# Mutating a minibinder against a Parvularcula DUF3126 family protein

The target is a DUF3126 family protein from Parvularcula.

Target sequence: MSPTELDKLSRFLKARFRSETVTLKAVPGQGAAGVYDESEFLGLLTRDEDEGEISFDFVMRLPAEQDKISAWEISRLQQILAEVFRTEELRVEHRPNKDDSAEVYIGEEFIGVLFLDTEEDETIVSFNMGILDIDLDDAEGSA

Starting binder: MARRRRRRRRYKSAKEYIEAFLRFAEEYKGDPEKIEWAIEIFMELIEFSEFLERRKDDLDEFFEARRRLRR

A model of the two together, with the target as the first chain:
């Protein structure tokens, strides 16, 4: 990630998490960075480029309490994420006919997806928040 | 403009991330603070690389939907 991209991502994530203490630690040559708030690791940020379109995926591990995304799991994950993003407008919505994924919104904005996976008798949930190059351009506030 | 959405990879393999970490650790072997946060980041890359690559189509669909909706 370039220094310019890291600066834009830092400003975007501070705004999204409502926290001025968010920082990024980039790993050279991997298109990746750790996202921290003070000394706490929040998640992984990865850069992707597909057909000239640049995007970034923020991935956060969440504790799994069940082996599927049930109504109870949705409510629990919604509460966790609402605390992370410091907003009561966060919603987790069930995907029709899917018990291993869900959609995440803040107000009317579709911000991310939840995936549940079970491997080797361990179940994990990932939260993936997509950040578009256009999201970074809009959030800059420069004209 | 190319309109091929073939089996591109979003993530490197776990082996590739392990090799990258070993090179980083050798370069920064005198800096335990950098090694510590690099361990955290590379462990997440390794753990999620295969999992999220299996979800690549869902991720692509999500990013496409966000571009279409755009706020």
């Amino acid at each position: 990630m370039s220094p310019t991209e890291l600066d834009k991502l830092s400003r975007f994530l501070k705004a999204r998490f409502r926290s001025e203490t968010v920082t990024l630690k980039a790993v050279p040559g991997q298109g990746a960075a750790g996202v921290y708030d003070e000394s706490e690791f929040l998640g992984l940020l990865t850069r992707d480029e597909d057909e000239g379109e640049i995007s970034f995926d923020f991935v956060m591990r969440l504790p799994a309490e069940q082996d599927k995304i049930s109504a109870w799991e949705i409510s629990r994950l919604q509460q966790i994420l609402a605390e992370v993003f410091r907003t009561e407008e966060l919603r987790v919505e069930h995907r029709p006919n899917k018990d291993d994924s869900a959609e995440v919104y803040i107000g009317e904005e579709f911000i991310g997806v939840l995936f549940l996976d079970t491997e080797e008798d361990e179940t994990i949930v990932s939260f993936n928040m997509g950040i578009l190059d256009i999201d970074l351009d809009d959030a800059e506030g420069s004209a | 403009m190319a309109r091929r959405r073939r089996r591109r990879r979003r993530y490197k393999s776990a082996k590739e991330y392990i090799e990258a970490f070993l090179r980083f650790a050798e370069e920064y072997k005198g800096d335990p603070e950098k090694i510590e946060w690099a361990i955290e980041i590379f462990m997440e890359l390794i753990e999620f690389s295969e999992f999220l690559e299996r979800r690549k189509d869902d991720l692509d669909e999500f990013f496409e939907a966000r571009r279409r909706l755009r706020r």

Every structure here is a computed model, and every binding outcome is a prediction rather than a measurement.

## 1. D58H

How does D58H, in the binder's third helix, compare with the starting design?

Result: Predicted binding is about the same. His58 lies against target Phe115 just as Asp58 does, suggesting that this contact does not need a negative charge. The starting design remains the incumbent, the best so far.

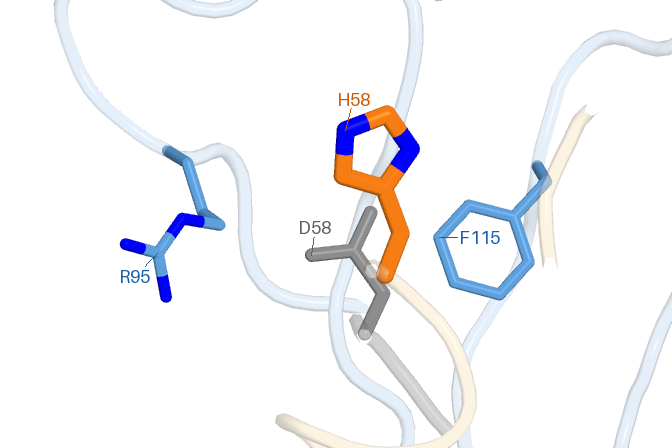
D58H near target Arg95 and Phe115, with the old side chain gray, the new one orange and target residues blue. Only one of the repeated predictions is pictured each time, with dashes for its possible hydrogen bonds; the text goes by what most predictions agree on, which may be fewer bonds.

## 2. A65R and L69Q

What happens with A65R and L69Q, both in helix 3?

Result: The variant is predicted to bind better and becomes the incumbent. Both original residues only pack against target Phe110. Arg65 keeps that contact, adding a salt bridge to target Glu103 and a hydrogen bond to Tyr105. Gln69 packs on target Glu109 and Phe110 and hydrogen-bonds to the backbone of Glu108 and Phe110. Long polar side chains seem to suit this aromatic patch with acidic neighbors, though neither mutation can be credited alone.

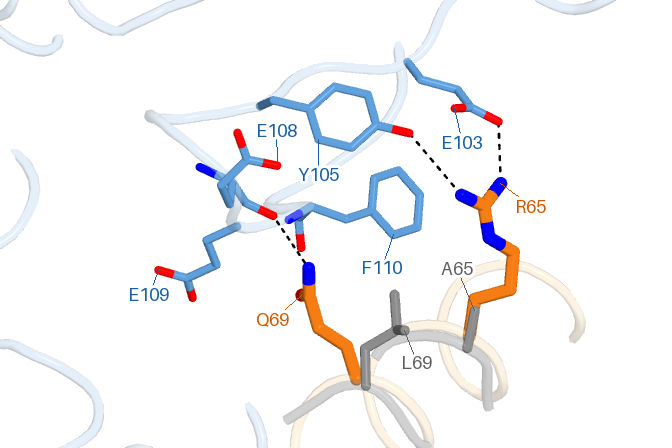
A65R and L69Q with target Glu103, Tyr105, Glu108, Glu109 and Phe110.

## 3. A20E

What does A20E do in helix 1?

Result: Modeled binding is worse, so the incumbent stays. Ala20 only grazes target Gln30, whereas Glu20 packs against it and forms a hydrogen bond. However, binder Tyr17 loses Gln30, and binder Trp37 and Ile41 lose contacts with target Tyr36 and Leu44, respectively. The new bond may not repay those shifts.

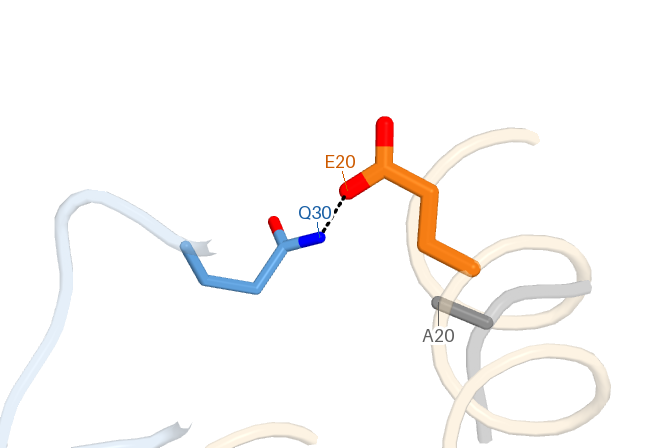
A20E beside target Gln30.

## 4. F51H, R55P and R66Y

How does the binder fare with F51H in helix 2, R55P in the following loop and R66Y in helix 3?

Result: It is predicted to bind far worse, and the mutations are dropped. Phe51 covers target Phe115, Asp117, Ser126 and Asn128, while His51 meets only Ile124. Pro55 has no lasting contact, forfeiting Arg55's salt bridge to target Asp100 and its hold on Phe115 and the Leu116 backbone. Tyr66 hydrogen-bonds to target Asp135 but lacks Arg66's salt bridges to Glu109 and Asp135 and its Phe110 contacts. Removing positive charges from an acidic surface plausibly contributes.

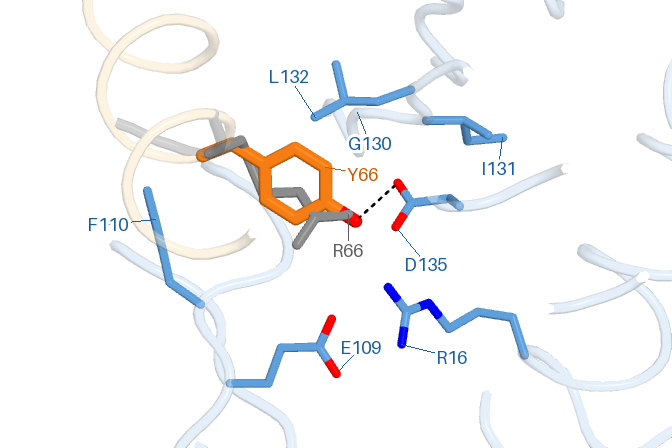
R66Y among target Glu109, Phe110, Gly130, Leu132 and Asp135.

## 5. L45V and R67N

What follows from L45V in helix 2 together with R67N in helix 3?

Result: The prediction is far worse binding, leaving the incumbent in place. Leu45 spans target Val27 and Leu44, but the shorter Val45 reaches only Leu44. Arg67 forms salt bridges with target Glu53 and Asp133 and packs on Leu132; neutral Asn67 hardly reaches Glu53 or Leu132. Lost reach, lost charge or both could be responsible.

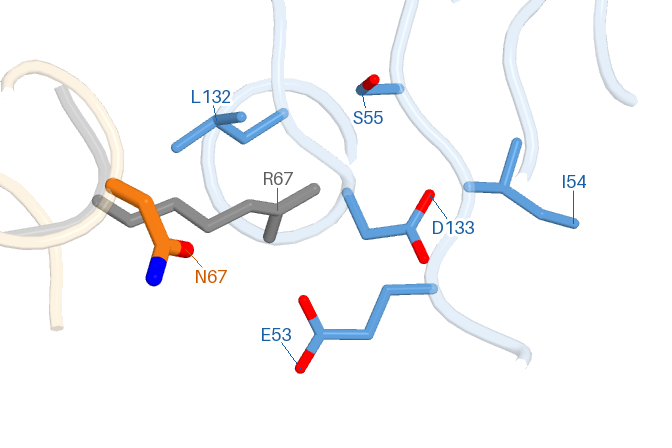
R67N near target Glu53, Leu132 and Asp133.

## 6. R55I and R66K

Where do R55I, in the loop before helix 3, and R66K, within that helix, leave the design?

Result: This variant is expected to bind worse and is set aside. Ile55 still packs on target Phe115 but cannot make arginine's polar bonds to Asp100 and the Leu116 backbone. Lys66 retains the salt bridges to target Glu109 and Asp135, yet trades packing and a backbone hydrogen bond at Phe110 for packing on Gly130 and Leu132. Preserving the charge at 66 does not preserve every contact, although either mutation could explain the decline.

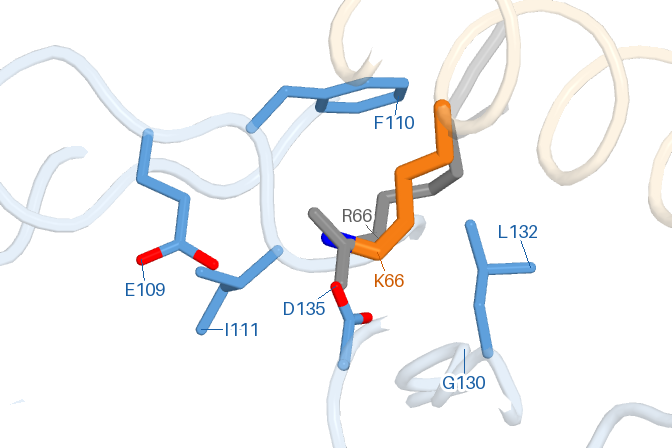
R66K with target Glu109, Phe110, Gly130, Leu132 and Asp135.

## 7. E40F

What is the effect of E40F in helix 2?

Result: Predicted binding is better, and E40F is carried forward. In the incumbent, Glu40 has no persistent contact with the target. Phe40 packs against target Phe41, on a strand. This mutation comes alone, so the gain belongs to it, probably because an aromatic ring covers that nonpolar side chain better than a carboxylate can.

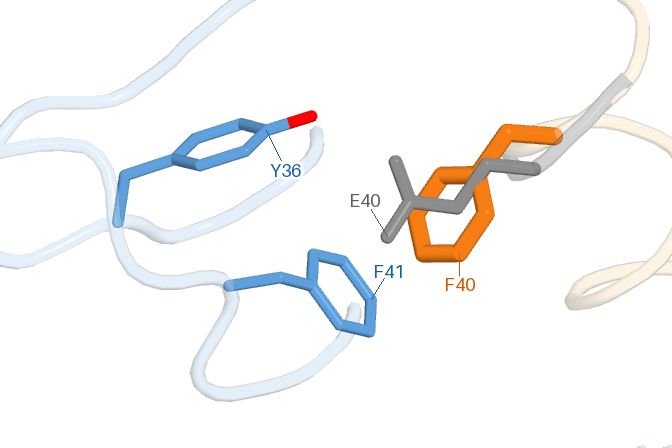
E40F beside target Tyr36 and Phe41.

## 8. F51V, R54P and F62M

How do F51V in helix 2, R54P in the next loop and F62M in helix 3 perform together?

Result: They give a new incumbent, predicted to bind better. Val51 keeps Phe51's contact with target Asp117 but leaves Phe115. Pro54 gives up Arg54's salt bridges to target Asp117, Glu119 and Glu120, while binder Arg55 picks up Asp117. Met62 follows Phe62 across target Phe110, Gly112, Val113 and Gly130, exchanging Ile111 and Met129 for Asn128. Flexible methionine may fit these strands well, and proline may stiffen the loop, but the contacts do not clearly explain the gain.

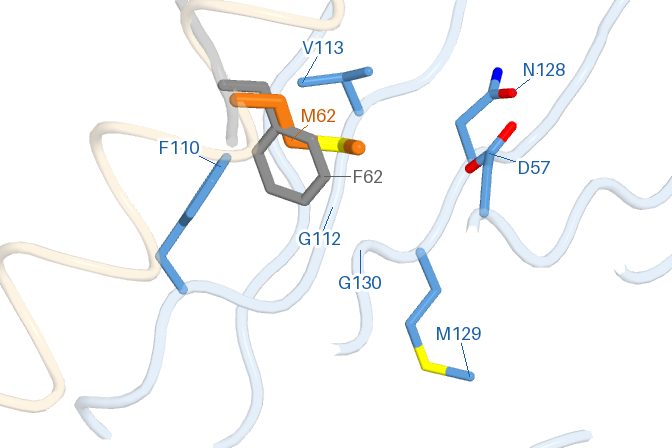
F62M against target Phe110, Gly112, Val113, Asn128 and Gly130.

## 9. R6F

Does R6F, in the binder's N-terminal loop, change anything?

Result: The models show about equal binding, and the incumbent is retained. Neither Arg6 nor Phe6 makes steady contact with the target, which likely explains why such different side chains are interchangeable.

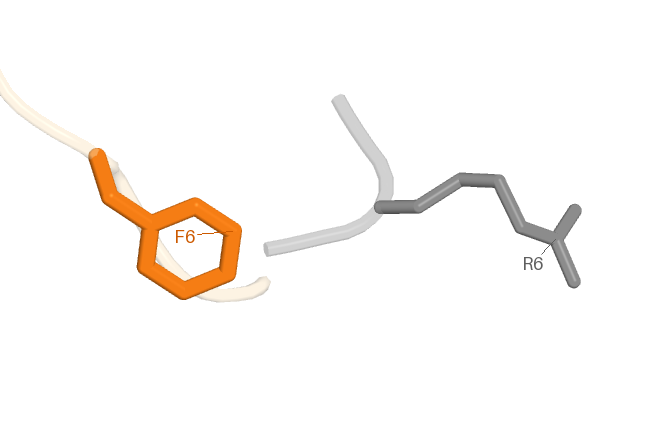
R6F, with the old binder laid onto the new pose and no target residue close enough to draw.

## 10. I41V

What comes of I41V in helix 2?

Result: The variant is predicted to bind worse and is not kept. Binder Ile41 touches target Val27, Phe41 and Leu44, whereas valine, one carbon smaller, reaches only Val27. This hydrophobic cluster appears to need isoleucine's reach. Binder Arg8 also loses its salt bridges to target Asp48 and Asp50, which may add to the cost.

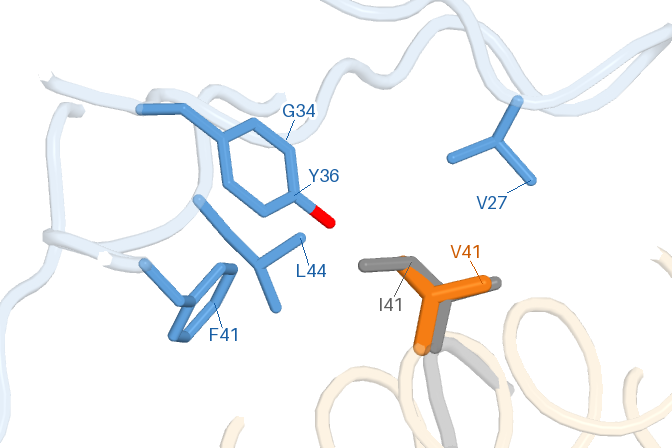
I41V among target Val27, Phe41 and Leu44.

## 11. W37F, E47A and R55H

How does the design respond to W37F and E47A in helix 2, plus R55H in the loop beyond?

Result: Predicted binding is essentially level, so the incumbent stands. Phe37 keeps tryptophan's packing on target Lys25 and Val27 but loses Pro28 and the hydrogen bond to Tyr36. Ala47 gives up the salt bridge to target Arg61. His55 replaces arginine's salt bridges with a hydrogen bond to target Asp117 and still packs on Phe115. These losses may be minor, or offset by new contacts from binder Arg10 and Tyr11.

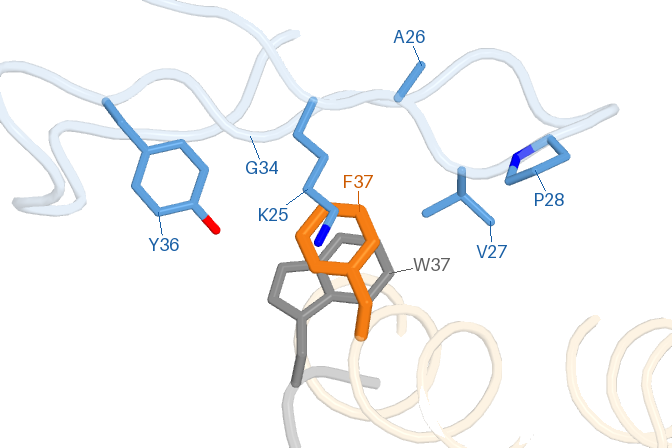
W37F near target Lys25, Val27, Pro28 and Tyr36.

## 12. R8K, W37F and I41M

What about R8K in the N-terminal loop, with W37F and I41M in helix 2?

Result: Binding is computed to be worse, and the variant is discarded. Lys8 loses Arg8's salt bridges to target Asp48 and Asp50, though binder Arg7 partly fills in. Phe37 now touches only target Lys25. Met41 keeps target Val27 and Phe41 but swaps Leu44 for Gly34. Since W37F is tolerated in variant 11, suspicion leans toward the other mutations or the combination.

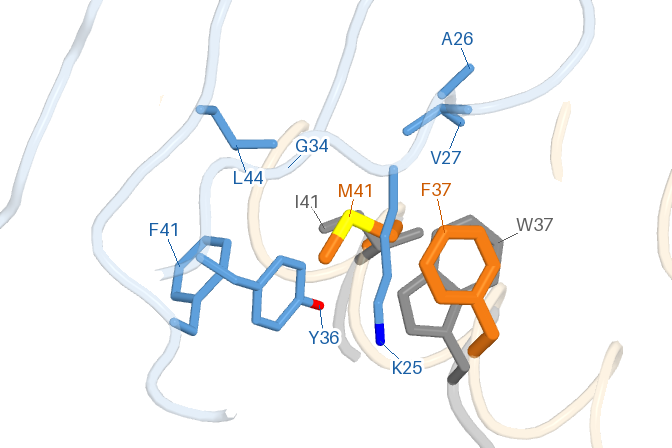
I41M and W37F with target Lys25, Val27, Gly34, Phe41 and Leu44.

## 13. F48Y

What does F48Y do in helix 2?

Result: No clear change in binding is predicted, and Phe48 stays. Both rings pack on target Leu44, Val59 and Arg61. The tyrosine hydroxyl adds a hydrogen bond to the Arg61 backbone, perhaps only repaying the cost of taking that hydroxyl out of water.

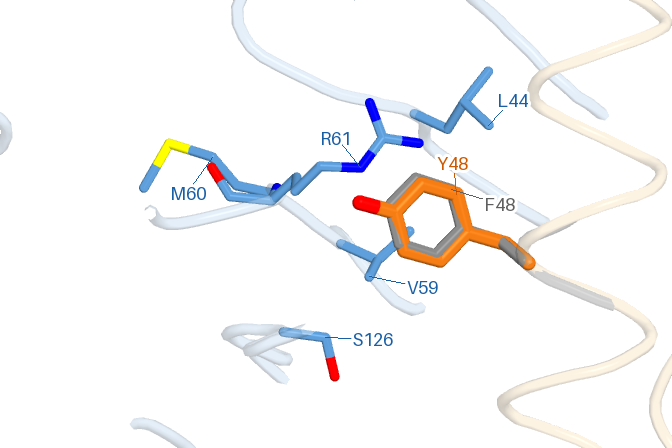
F48Y against target Leu44, Val59 and Arg61.

## 14. R10D, M62L and Q69F

How does R10D in the N-terminal loop combine with M62L and Q69F in helix 3?

Result: Together they are predicted to bind worse, so none is adopted. Arg10 forms a salt bridge with target Asp48, which the like-charged Asp10 scarcely contacts. Leu62 keeps target Phe110, Gly112 and Val113 but misses Asn128 and Gly130. Phe69 retains only target Glu109, losing glutamine's packing and backbone hydrogen bond at Phe110. Any of these losses could matter.

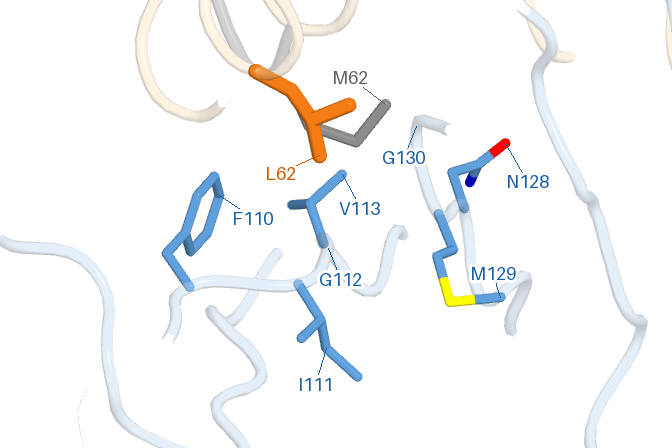
M62L with target Phe110, Gly112, Val113, Asn128 and Gly130.

## 15. E47M, L52E and F63Y

What happens when E47M and L52E in helix 2 accompany F63Y in helix 3?

Result: Far worse binding is predicted, and the incumbent holds. Met47 replaces the salt bridge to target Arg61 with packing on Arg61 and Ile124. Leu52 rests on target Val59, Phe115 and Asn128, all of which Glu52 abandons. Tyr63 keeps target Ser55 and Gly130 and gains Leu132, but loses Phe56 and Asp57. Variant 11 tolerates losing the Glu47 salt bridge, so putting a charge at the largely nonpolar site of Leu52 is a likelier, though unproven, cause.

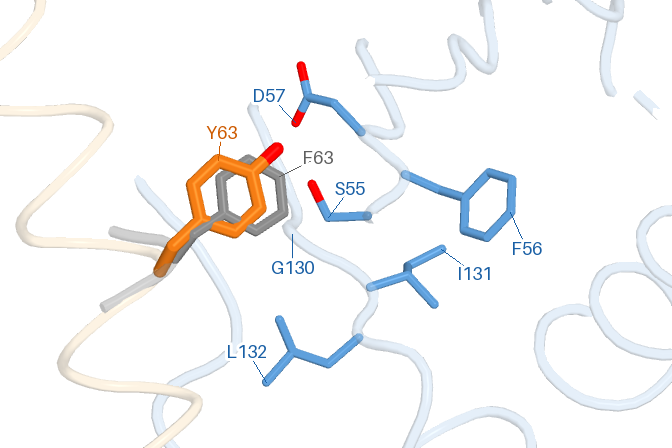
F63Y near target Ser55, Phe56, Asp57, Gly130 and Leu132.

## 16. W37Y, E44Y and L59H

How do W37Y and E44Y in helix 2 fare alongside L59H in helix 3?

Result: The variant is modeled as binding far worse and does not replace the incumbent. Tyr37 touches target Lys25 and Tyr36 but loses Val27, Pro28 and the hydrogen bond. Tyr44 stays on target Phe41 while giving up Leu44 and the salt bridge to Arg61. His59 leaves Leu59's place on target Phe115 and hydrogen-bonds to Asp57. Reduced hydrophobic packing may contribute, but the individual effects cannot be separated.

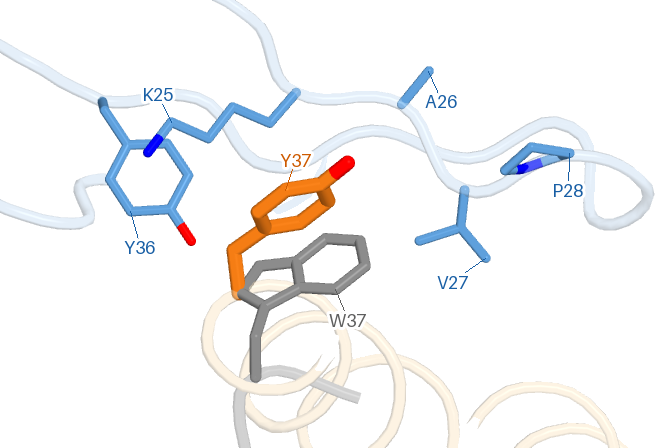
W37Y beside target Lys25, Val27, Pro28 and Tyr36.

## What this target wants

The overall best is variant 8, carrying E40F, F51V, R54P, F62M, A65R and L69Q. It is predicted to bind far better than the starting design, with a confidently modeled interface.

Final binder: MARRRRRRRRYKSAKEYIEAFLRFAEEYKGDPEKIEWAIFIFMELIEFSEVLEPRKDDLDEMFERRRRQRR

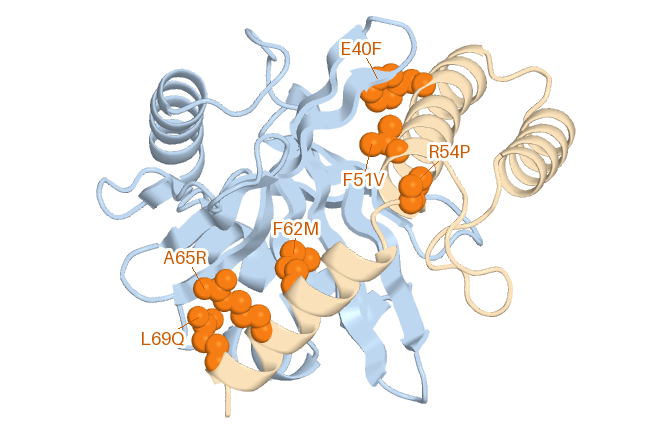
The final complex, with the target pale blue, the binder pale orange and side chains that differ from the start as orange spheres.

The predictions favor nonpolar side chains with enough reach along helix 2. Binder Phe40, Ile41 and Leu45 cover the target's Val27, Phe41 and Leu44 cluster, with single mutations supporting positions 40 and 41. Position 48 accepts phenylalanine or tyrosine. Binder Leu52 and Leu59 cover target Phe115, while Met62 and Phe63 lie across the strands around Gly130.

Around this core, the models favor long polar or positive side chains. Binder Arg65, Arg66 and Gln69 combine packing on target Phe110 with polar bonds. Binder Arg67 pairs with target Glu53, binder Arg8 and Arg10 with target Asp48, and binder Glu44 with target Arg61. Position 55 appears to suit arginine or histidine, which both bond to target Asp117.

The predictions argue against valine at 41 and glutamate at 20. Less certainly, since these mutations come in groups, they disfavor shortening Leu45, making 52 or 59 polar, replacing Arg66 or Arg67, and placing an acid at 10. An extra hydrogen bond alone does not ensure better predicted binding.